The binder covers a surface of reactive intermediate/imine deaminase, from Actinomycetes, formed by an exposed helix, its neighbouring loops and a stretch near the N-terminus.

Target sequence: MSFTTITTRSAPSPAGAYSQGRRIGPFLQICGQIATDPATGAPLEADAAGQTRRVLEQLEAILGADGAGWDDVLMVRVYLASDDDFDAMDAAYRSVLAEPFPPRTTVTAGLAPGALIEVDALAVHT

Starting 79-residue minibinder: MKIKVEYRNLIIFINFIFDKNGQLMRATAQIRDKDEEDPVAASVLFVEENGKLELDKSDDVDPEVIEFIKRQIEEVLAQ

Modelled complex:
């Protein structure tokens, strides 16, 4: 088996030395997504709810570029700049995904300037 | 739910997201050239509004391809 790079115009071009997605066999790992303009670093949405929806749209685009969908997601990791944004993030998350939800871990972490939320995902082609 | 369709030189992956009542929340298509070694996918997003399927967002994609995708989505929804 060899690695395949997954790329879509519907997610920000990498701002550094990483791929949007990388697959080997059935396993697809998606990089941490943030809702900032890759050219300027400016946030694309003002609040956590808006950033959550945009980040999830970017993840969905990368999943789809490899022929995967949310039903293939084994794990979601959410990184919040502040735990004060948990409820806004969770409500927006529920508005984008449908049940049954994949497993999820949410933690607080230092993020790039302007980013309130960062999300990555691991999918397994079934 | 997802489907894979081919149209000319394109491979198109379409994902359908339904709410708990079985109503379509959105359908997203990722379009790539099947002949390219390292393709960059383009995206088209449809939503259901007032009982009609409406284009919500699109990358720079040929309108003929967008119309083909819309018909594929409509066929699935009619089943």
């Amino acid at each position: 088996m060899s690695f395949t790079t997954i790329t879509t115009r519907s997610a920000p071009s990498p701002a550094g030395a990483y791929s949007q997605g990388r697959r080997i066999g059935p396993f697809l790992q998606i990089c941490g997504q943030i809702a900032t303009d890759p050219a300027t670093g400016a946030p694309l949405e003002a609040d956590a709810a808006g950033q959550t929806r945009r980040v999830l749209e970017q993840l969905e685009a990368i999943l789809g570029a490899d022929g995967a969908g949310w039903d293939d997601v084994l794990m979601v990791r959410v990184y919040l700049a502040s735990d004060d944004d948990f409820d806004a993030m969770d409500a927006a998350y529920r508005s984008v995904l449908a049940e049954p939800f994949p497993p999820r871990t949410t933690v607080t972490a230092g993020l790039a300037p302007g980013a309130l939320i960062e999300v990555d995902a691991l999918a397994v082609h079934t | 739910m997802k489907i894979k369709v081919e149209y000319r030189n394109l491979i198109i992956f379409i994902n359908f997201i339904f709410d708990k009542n079985g109503q379509l929340m959105r359908a997203t298509a990722q379009i790539r050239d099947k002949d390219e070694e390292d393709p960059v996918a383009a995206s088209v997003l449809f939503v259901e509004e007032n009982g009609k399927l409406e284009l919500d967002k699109s990358d720079d994609v040929d309108p003929e391809v967008i119309e083909f995708i819309k018909r594929q989505i409509e066929e699935v929804l009619a089943q």

Structures and changes in binding are all predicted here, and none is measured. Each candidate makes one binder mutation in the current lead, the best design so far.

## Candidate 1

What follows from mutating glutamine 30 to arginine?

The predicted effect is strongly negative. On the binder's third strand, glutamine hydrogen-bonds to target Thr8 and lies against Ala61, Gly64 and Ala65. Arginine yields no reliable model of the complex, perhaps because this shallow patch cannot accommodate a long, charged side chain.

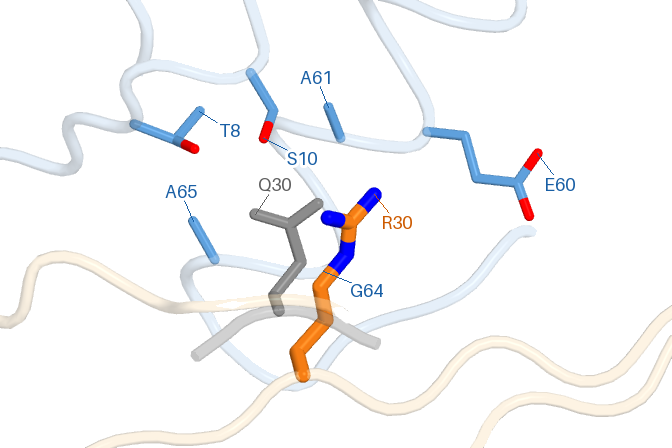
Glutamine 30 (gray) to arginine (orange), with target residues including Thr8, Ala61, Gly64 and Ala65 in blue. These views use one predicted model apiece and draw its polar contacts as dashes; some don't hold up in repeat predictions, and the text doesn't count them.

## Candidate 2

How does threonine 28 to serine, on the same strand, fare?

Its predicted effect is positive, making this the current lead. Threonine only grazes target Glu60, whereas serine sits against it, as binder Arg26 now does. Removing the methyl group may allow a closer fit.

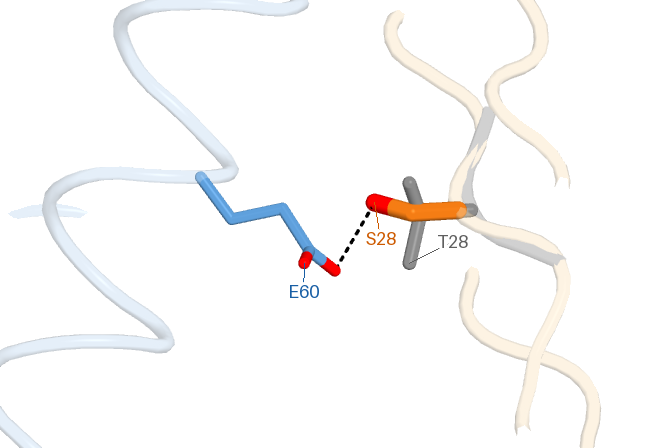
Threonine 28 to serine, beside target Glu60.

## Candidate 3

What about serine 28 to glutamine?

Here the predicted effect is negative. Glutamine still meets target Glu60, but binder Ser43 loses its hydrogen bond to target Ser10. The extra bulk may shift the binder.

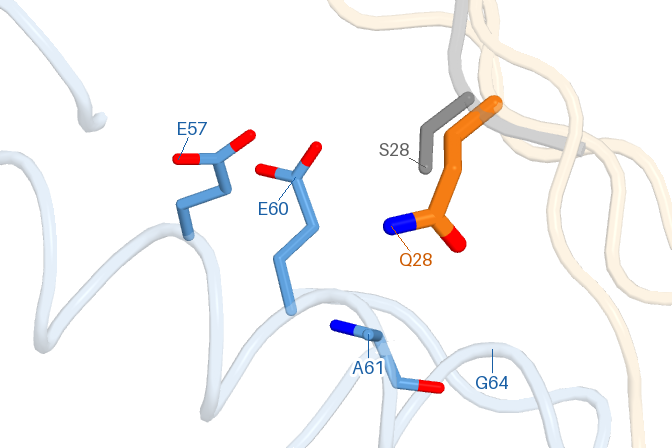
Serine 28 to glutamine, with target Glu57, Glu60, Ala61 and Gly64.

## Candidate 4

What does glutamine 30 to leucine do?

It has a large negative predicted effect, and the binder can no longer be placed with confidence. Leucine cannot hydrogen-bond as glutamine does, and its branched, nonpolar tip may fit poorly against the target helix.

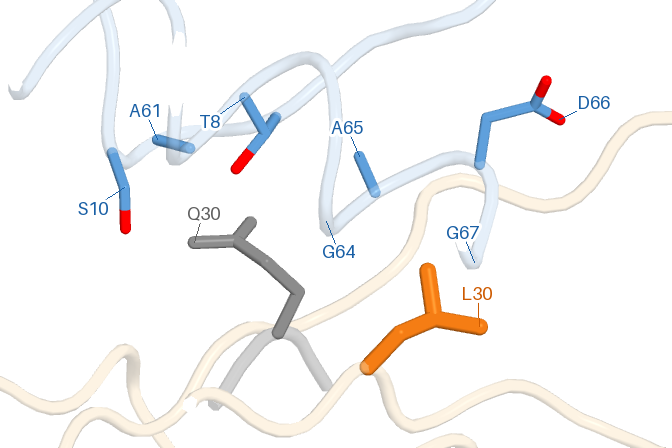
Glutamine 30 to leucine, near target Thr8, Ala61, Gly64 and Ala65.

## Candidate 5

On the fourth strand, what comes of alanine 42 to methionine?

The predicted effect is positive, and the mutation is kept. Alanine scarcely reaches target Thr8 and Arg9, while methionine rests against Arg9, plausibly along its hydrocarbon stem. That seems to outweigh the loss of hydrogen bonds from binder Gln30 and Ser43 to target Thr8 and Ser10, respectively.

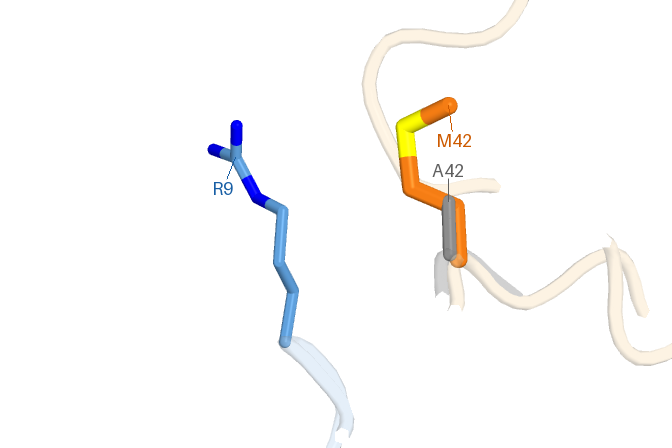
Alanine 42 to methionine, beside target Arg9.

## Candidate 6

How does isoleucine 17 to leucine, on the second strand, compare?

The predicted effect is sharply negative. Leucine trades glancing contacts around target Val96 for firmer ones with Leu97 and Ala98, and binder Gln30 regains its hydrogen bond. The cost may lie elsewhere: binder Lys2 loses its bond to the target's Gly67 backbone, and binder Ser28 loses its packing against target Glu60.

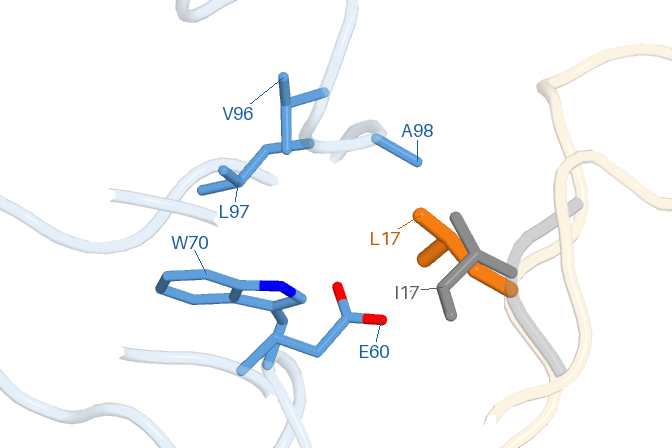
Isoleucine 17 to leucine, with target Glu60, Trp70, Val96, Leu97 and Ala98.

## Candidate 7

What happens on changing glutamine 30 to histidine?

A positive predicted effect makes this the current lead. The ring keeps contact with target Ala61 and Gly64 but leaves Ala65. Binder Ser28 and Arg26 press less closely on target Glu60, yet Ser28 now hydrogen-bonds to it, and binder Ser43 bonds to target Ser10 again. A flat, polar ring plausibly suits a helix face of small residues.

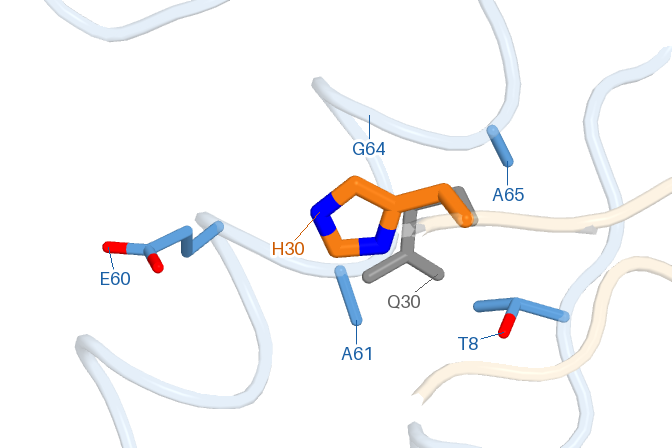
Glutamine 30 to histidine, with target Thr8, Glu60, Ala61, Gly64 and Ala65.

## Candidate 8

With binder His30 in place, what does isoleucine 17 to leucine do?

The predicted effect is neutral, so isoleucine stays. Leucine again reaches target Leu97 and Ala98, now with no losses elsewhere. A mutation's cost apparently depends on the surrounding interface.

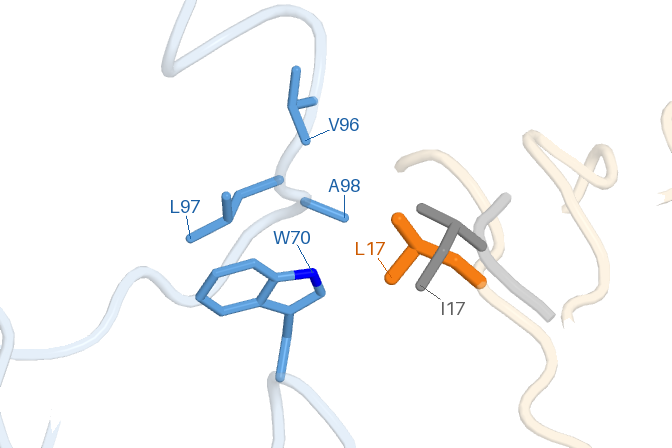
Isoleucine 17 to leucine, near target Trp70, Val96, Leu97 and Ala98.

## Candidate 9

What results from lysine 57 to arginine, on the fifth strand?

The predicted effect is negligible, and lysine remains. Either residue forms a salt bridge with target Glu57. Arginine avoids lysine's close approach to the like-charged target Arg54, without evident benefit.

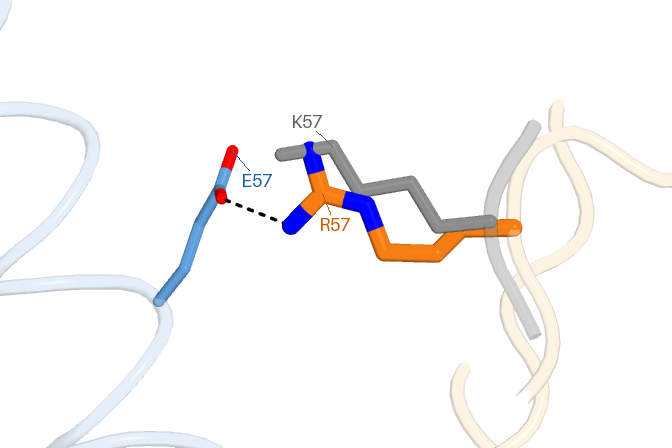
Lysine 57 to arginine, beside target Glu57.

## Candidate 10

In a binder loop, how does proline 39 to methionine fare?

Its predicted effect is negative. Both residues merely brush target Thr7. Binder Ser43 loses its bond to target Ser10, although binder Lys57 moves clear of target Arg54. Proline's rigidity may help shape the loop.

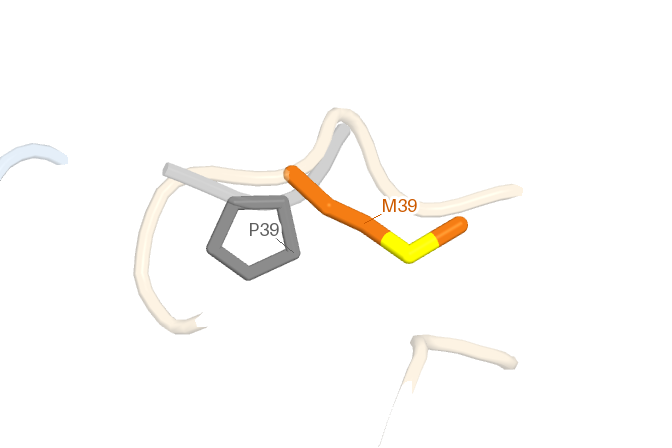
Proline 39 to methionine in the binder.

## Candidate 11

What about phenylalanine 13 to isoleucine, on the second strand?

The predicted effect is strongly negative. Isoleucine still touches target Gly67, but binder Arg32 loses its hydrogen bond to the target's Ala65 backbone. Glycine leaves the backbone exposed, and a flat ring probably covers it better than a branched chain.

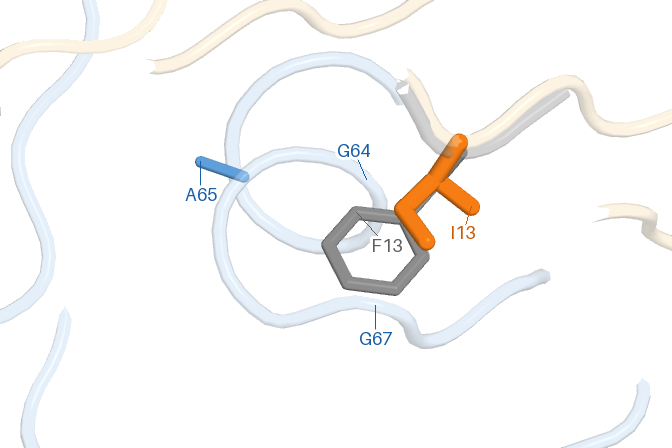
Phenylalanine 13 to isoleucine, with target Gly64, Ala65 and Gly67.

## Candidate 12

What does the loop mutation alanine 41 to valine bring?

It brings a large negative predicted effect. Both residues use their backbone to hydrogen-bond with target Thr7, Thr8 and Arg9, and both nestle against Thr8 and Ala65. Crowding is possible, but the contacts do not explain so large a drop.

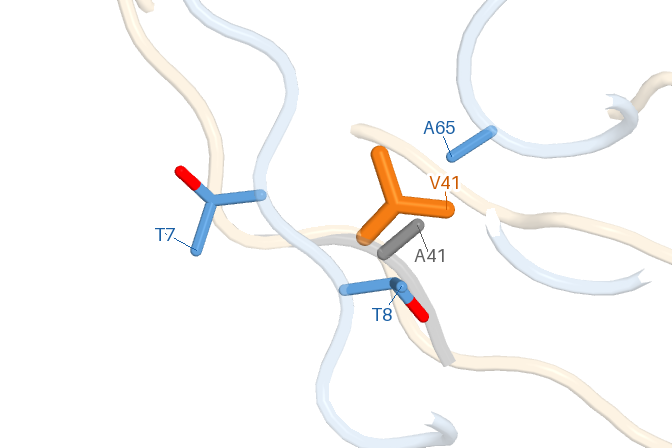
Alanine 41 to valine, with target Thr7, Thr8 and Ala65.

## Candidate 13

How does arginine 26 to lysine, on the third strand, turn out?

The predicted effect is heavily negative. Lysine preserves the salt bridge to target Glu60 but loses both the packing and the backbone hydrogen bond at Val96. Binder Met25 also leaves that valine. Arginine's broad, forked tip seems necessary to engage both sites at once.

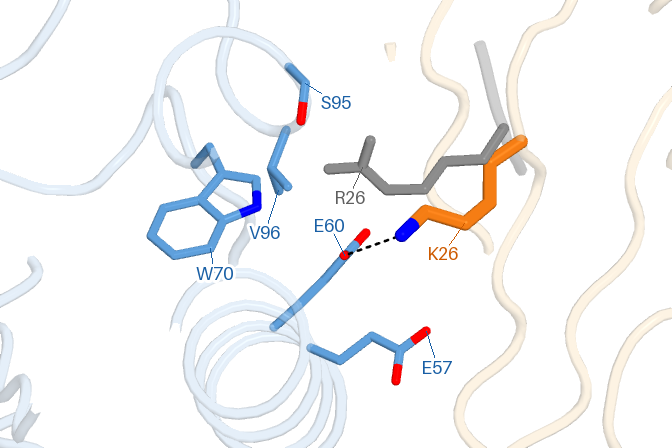
Arginine 26 to lysine, near target Glu60 and Val96.

## Candidate 14

What follows from methionine 42 to leucine?

The predicted effect is neutral, and methionine stays. Leucine also lies against target Arg9, which appears sufficient even though binder Ser43 loses its bond to target Ser10.

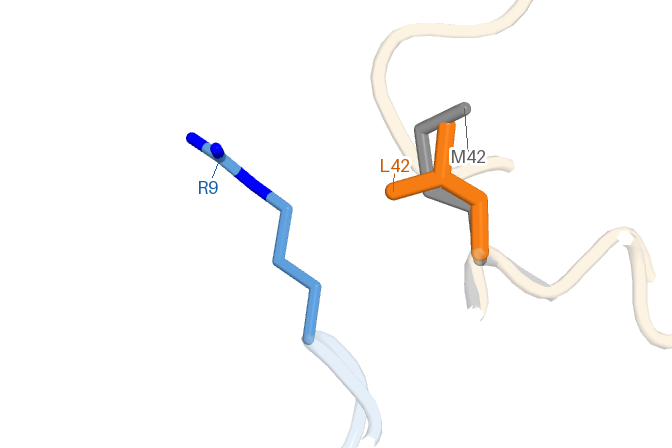
Methionine 42 to leucine, beside target Arg9.

## Candidate 15

How does histidine 30 to aspartate compare?

This mutation's predicted effect is negative. Aspartate keeps contact with target Gly64 but not Ala61, and binder Ser28 stops hydrogen-bonding to target Glu60. The smaller side chain probably covers less helix, and Glu60 may repel its charge.

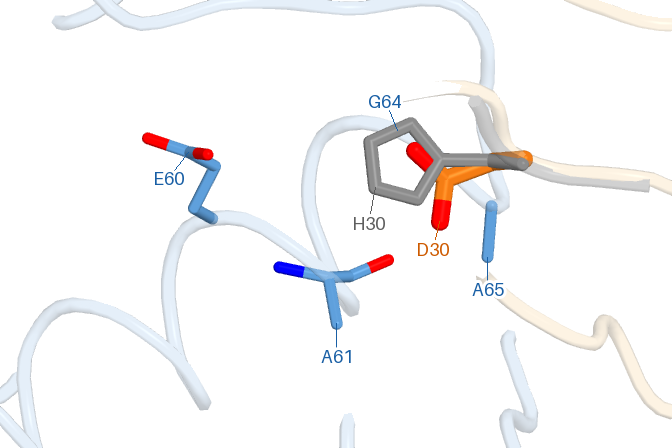
Histidine 30 to aspartate, with target Glu60, Ala61, Gly64 and Ala65.

## Candidate 16

Further along that strand, what does arginine 32 to glutamine do?

There is essentially no predicted effect, so arginine remains. Glutamine also hydrogen-bonds to the target's Ala65 backbone, suggesting that a donor matters here more than a charge.

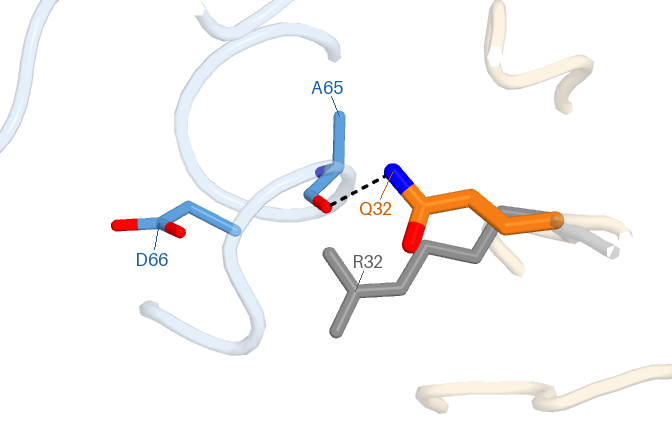
Arginine 32 to glutamine, with target Ala65 and Asp66.

## Candidate 17

What about methionine 42 to isoleucine?

With a neutral predicted effect, the current lead stands. Isoleucine maintains the contact with target Arg9, so this position seems to accept several hydrophobic shapes.

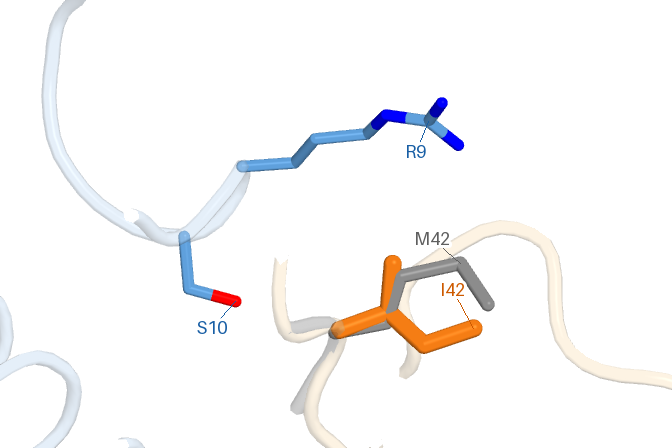
Methionine 42 to isoleucine, with target Arg9 and Ser10.

## Candidate 18

What comes of proline 39 to aspartate?

The predicted effect is negative. Aspartate, like proline, only skims target Thr7, so the contacts offer no explanation. As with methionine, a looser loop is one possibility.

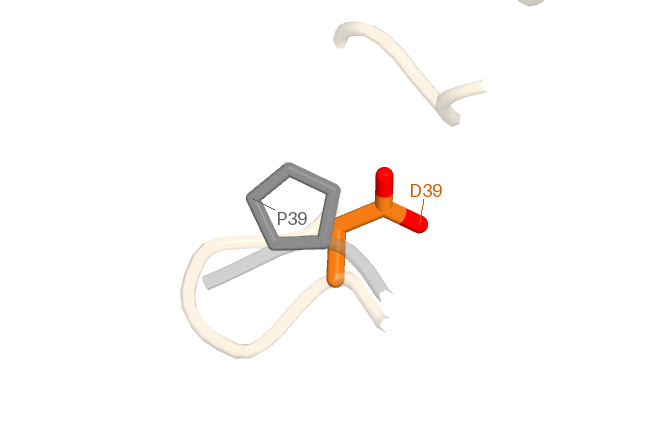
Proline 39 to aspartate in the binder.

## Candidate 19

In another loop, how does aspartate 59 to serine fare?

The predicted effect is neutral, and aspartate stays. Serine gives up the hydrogen bond to target Ser10, while binder Ser43 switches to bonding Ser10 through its own backbone. The aspartate's bond appears dispensable.

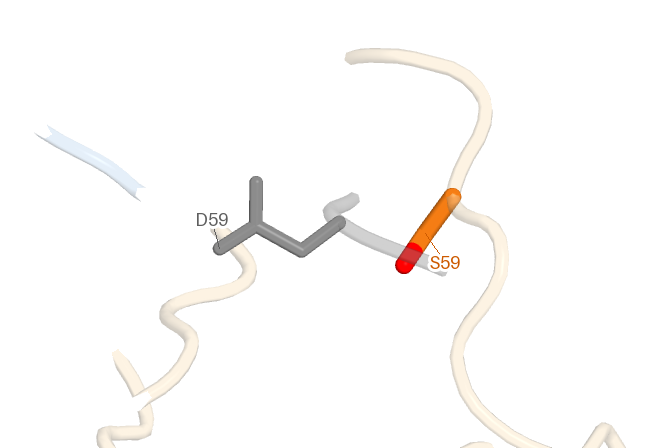
Aspartate 59 to serine, with the old binder overlaid on the new pose.

## What the predictions favor

The best design is candidate 7, combining threonine 28 to serine, alanine 42 to methionine and glutamine 30 to histidine. Relative to the start, their joint predicted effect is strongly positive, and the interface is modelled with confidence.

Final sequence: MKIKVEYRNLIIFINFIFDKNGQLMRASAHIRDKDEEDPVAMSVLFVEENGKLELDKSDDVDPEVIEFIKRQIEEVLAQ

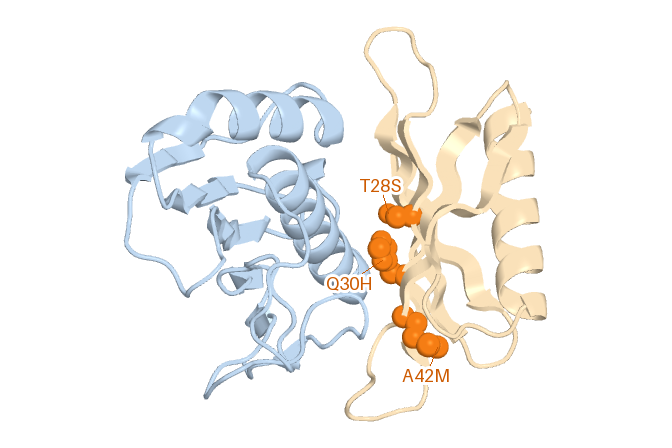
The final complex, with the target pale blue, the binder pale orange and the mutated side chains as orange spheres.

Along the target helix, the predictions favor binder Arg26 bridging target Glu60 and Val96, with a small serine at binder position 28 also bonding to Glu60. They favor flat rings over the target's glycines: binder His30 on Gly64 and binder Phe13 on Gly67. Beside the target's N-terminal stretch, the preferred binder has proline at 39, a small alanine at 41 making backbone hydrogen bonds, and a larger hydrophobic residue at 42. Binder positions 32, 57 and 59 tolerate the alternatives tried.

The predictions argue against arginine, leucine or aspartate at binder position 30, extra bulk at 28 or 41, isoleucine at 13 and lysine at 26. Leucine at 17 is neutral at best.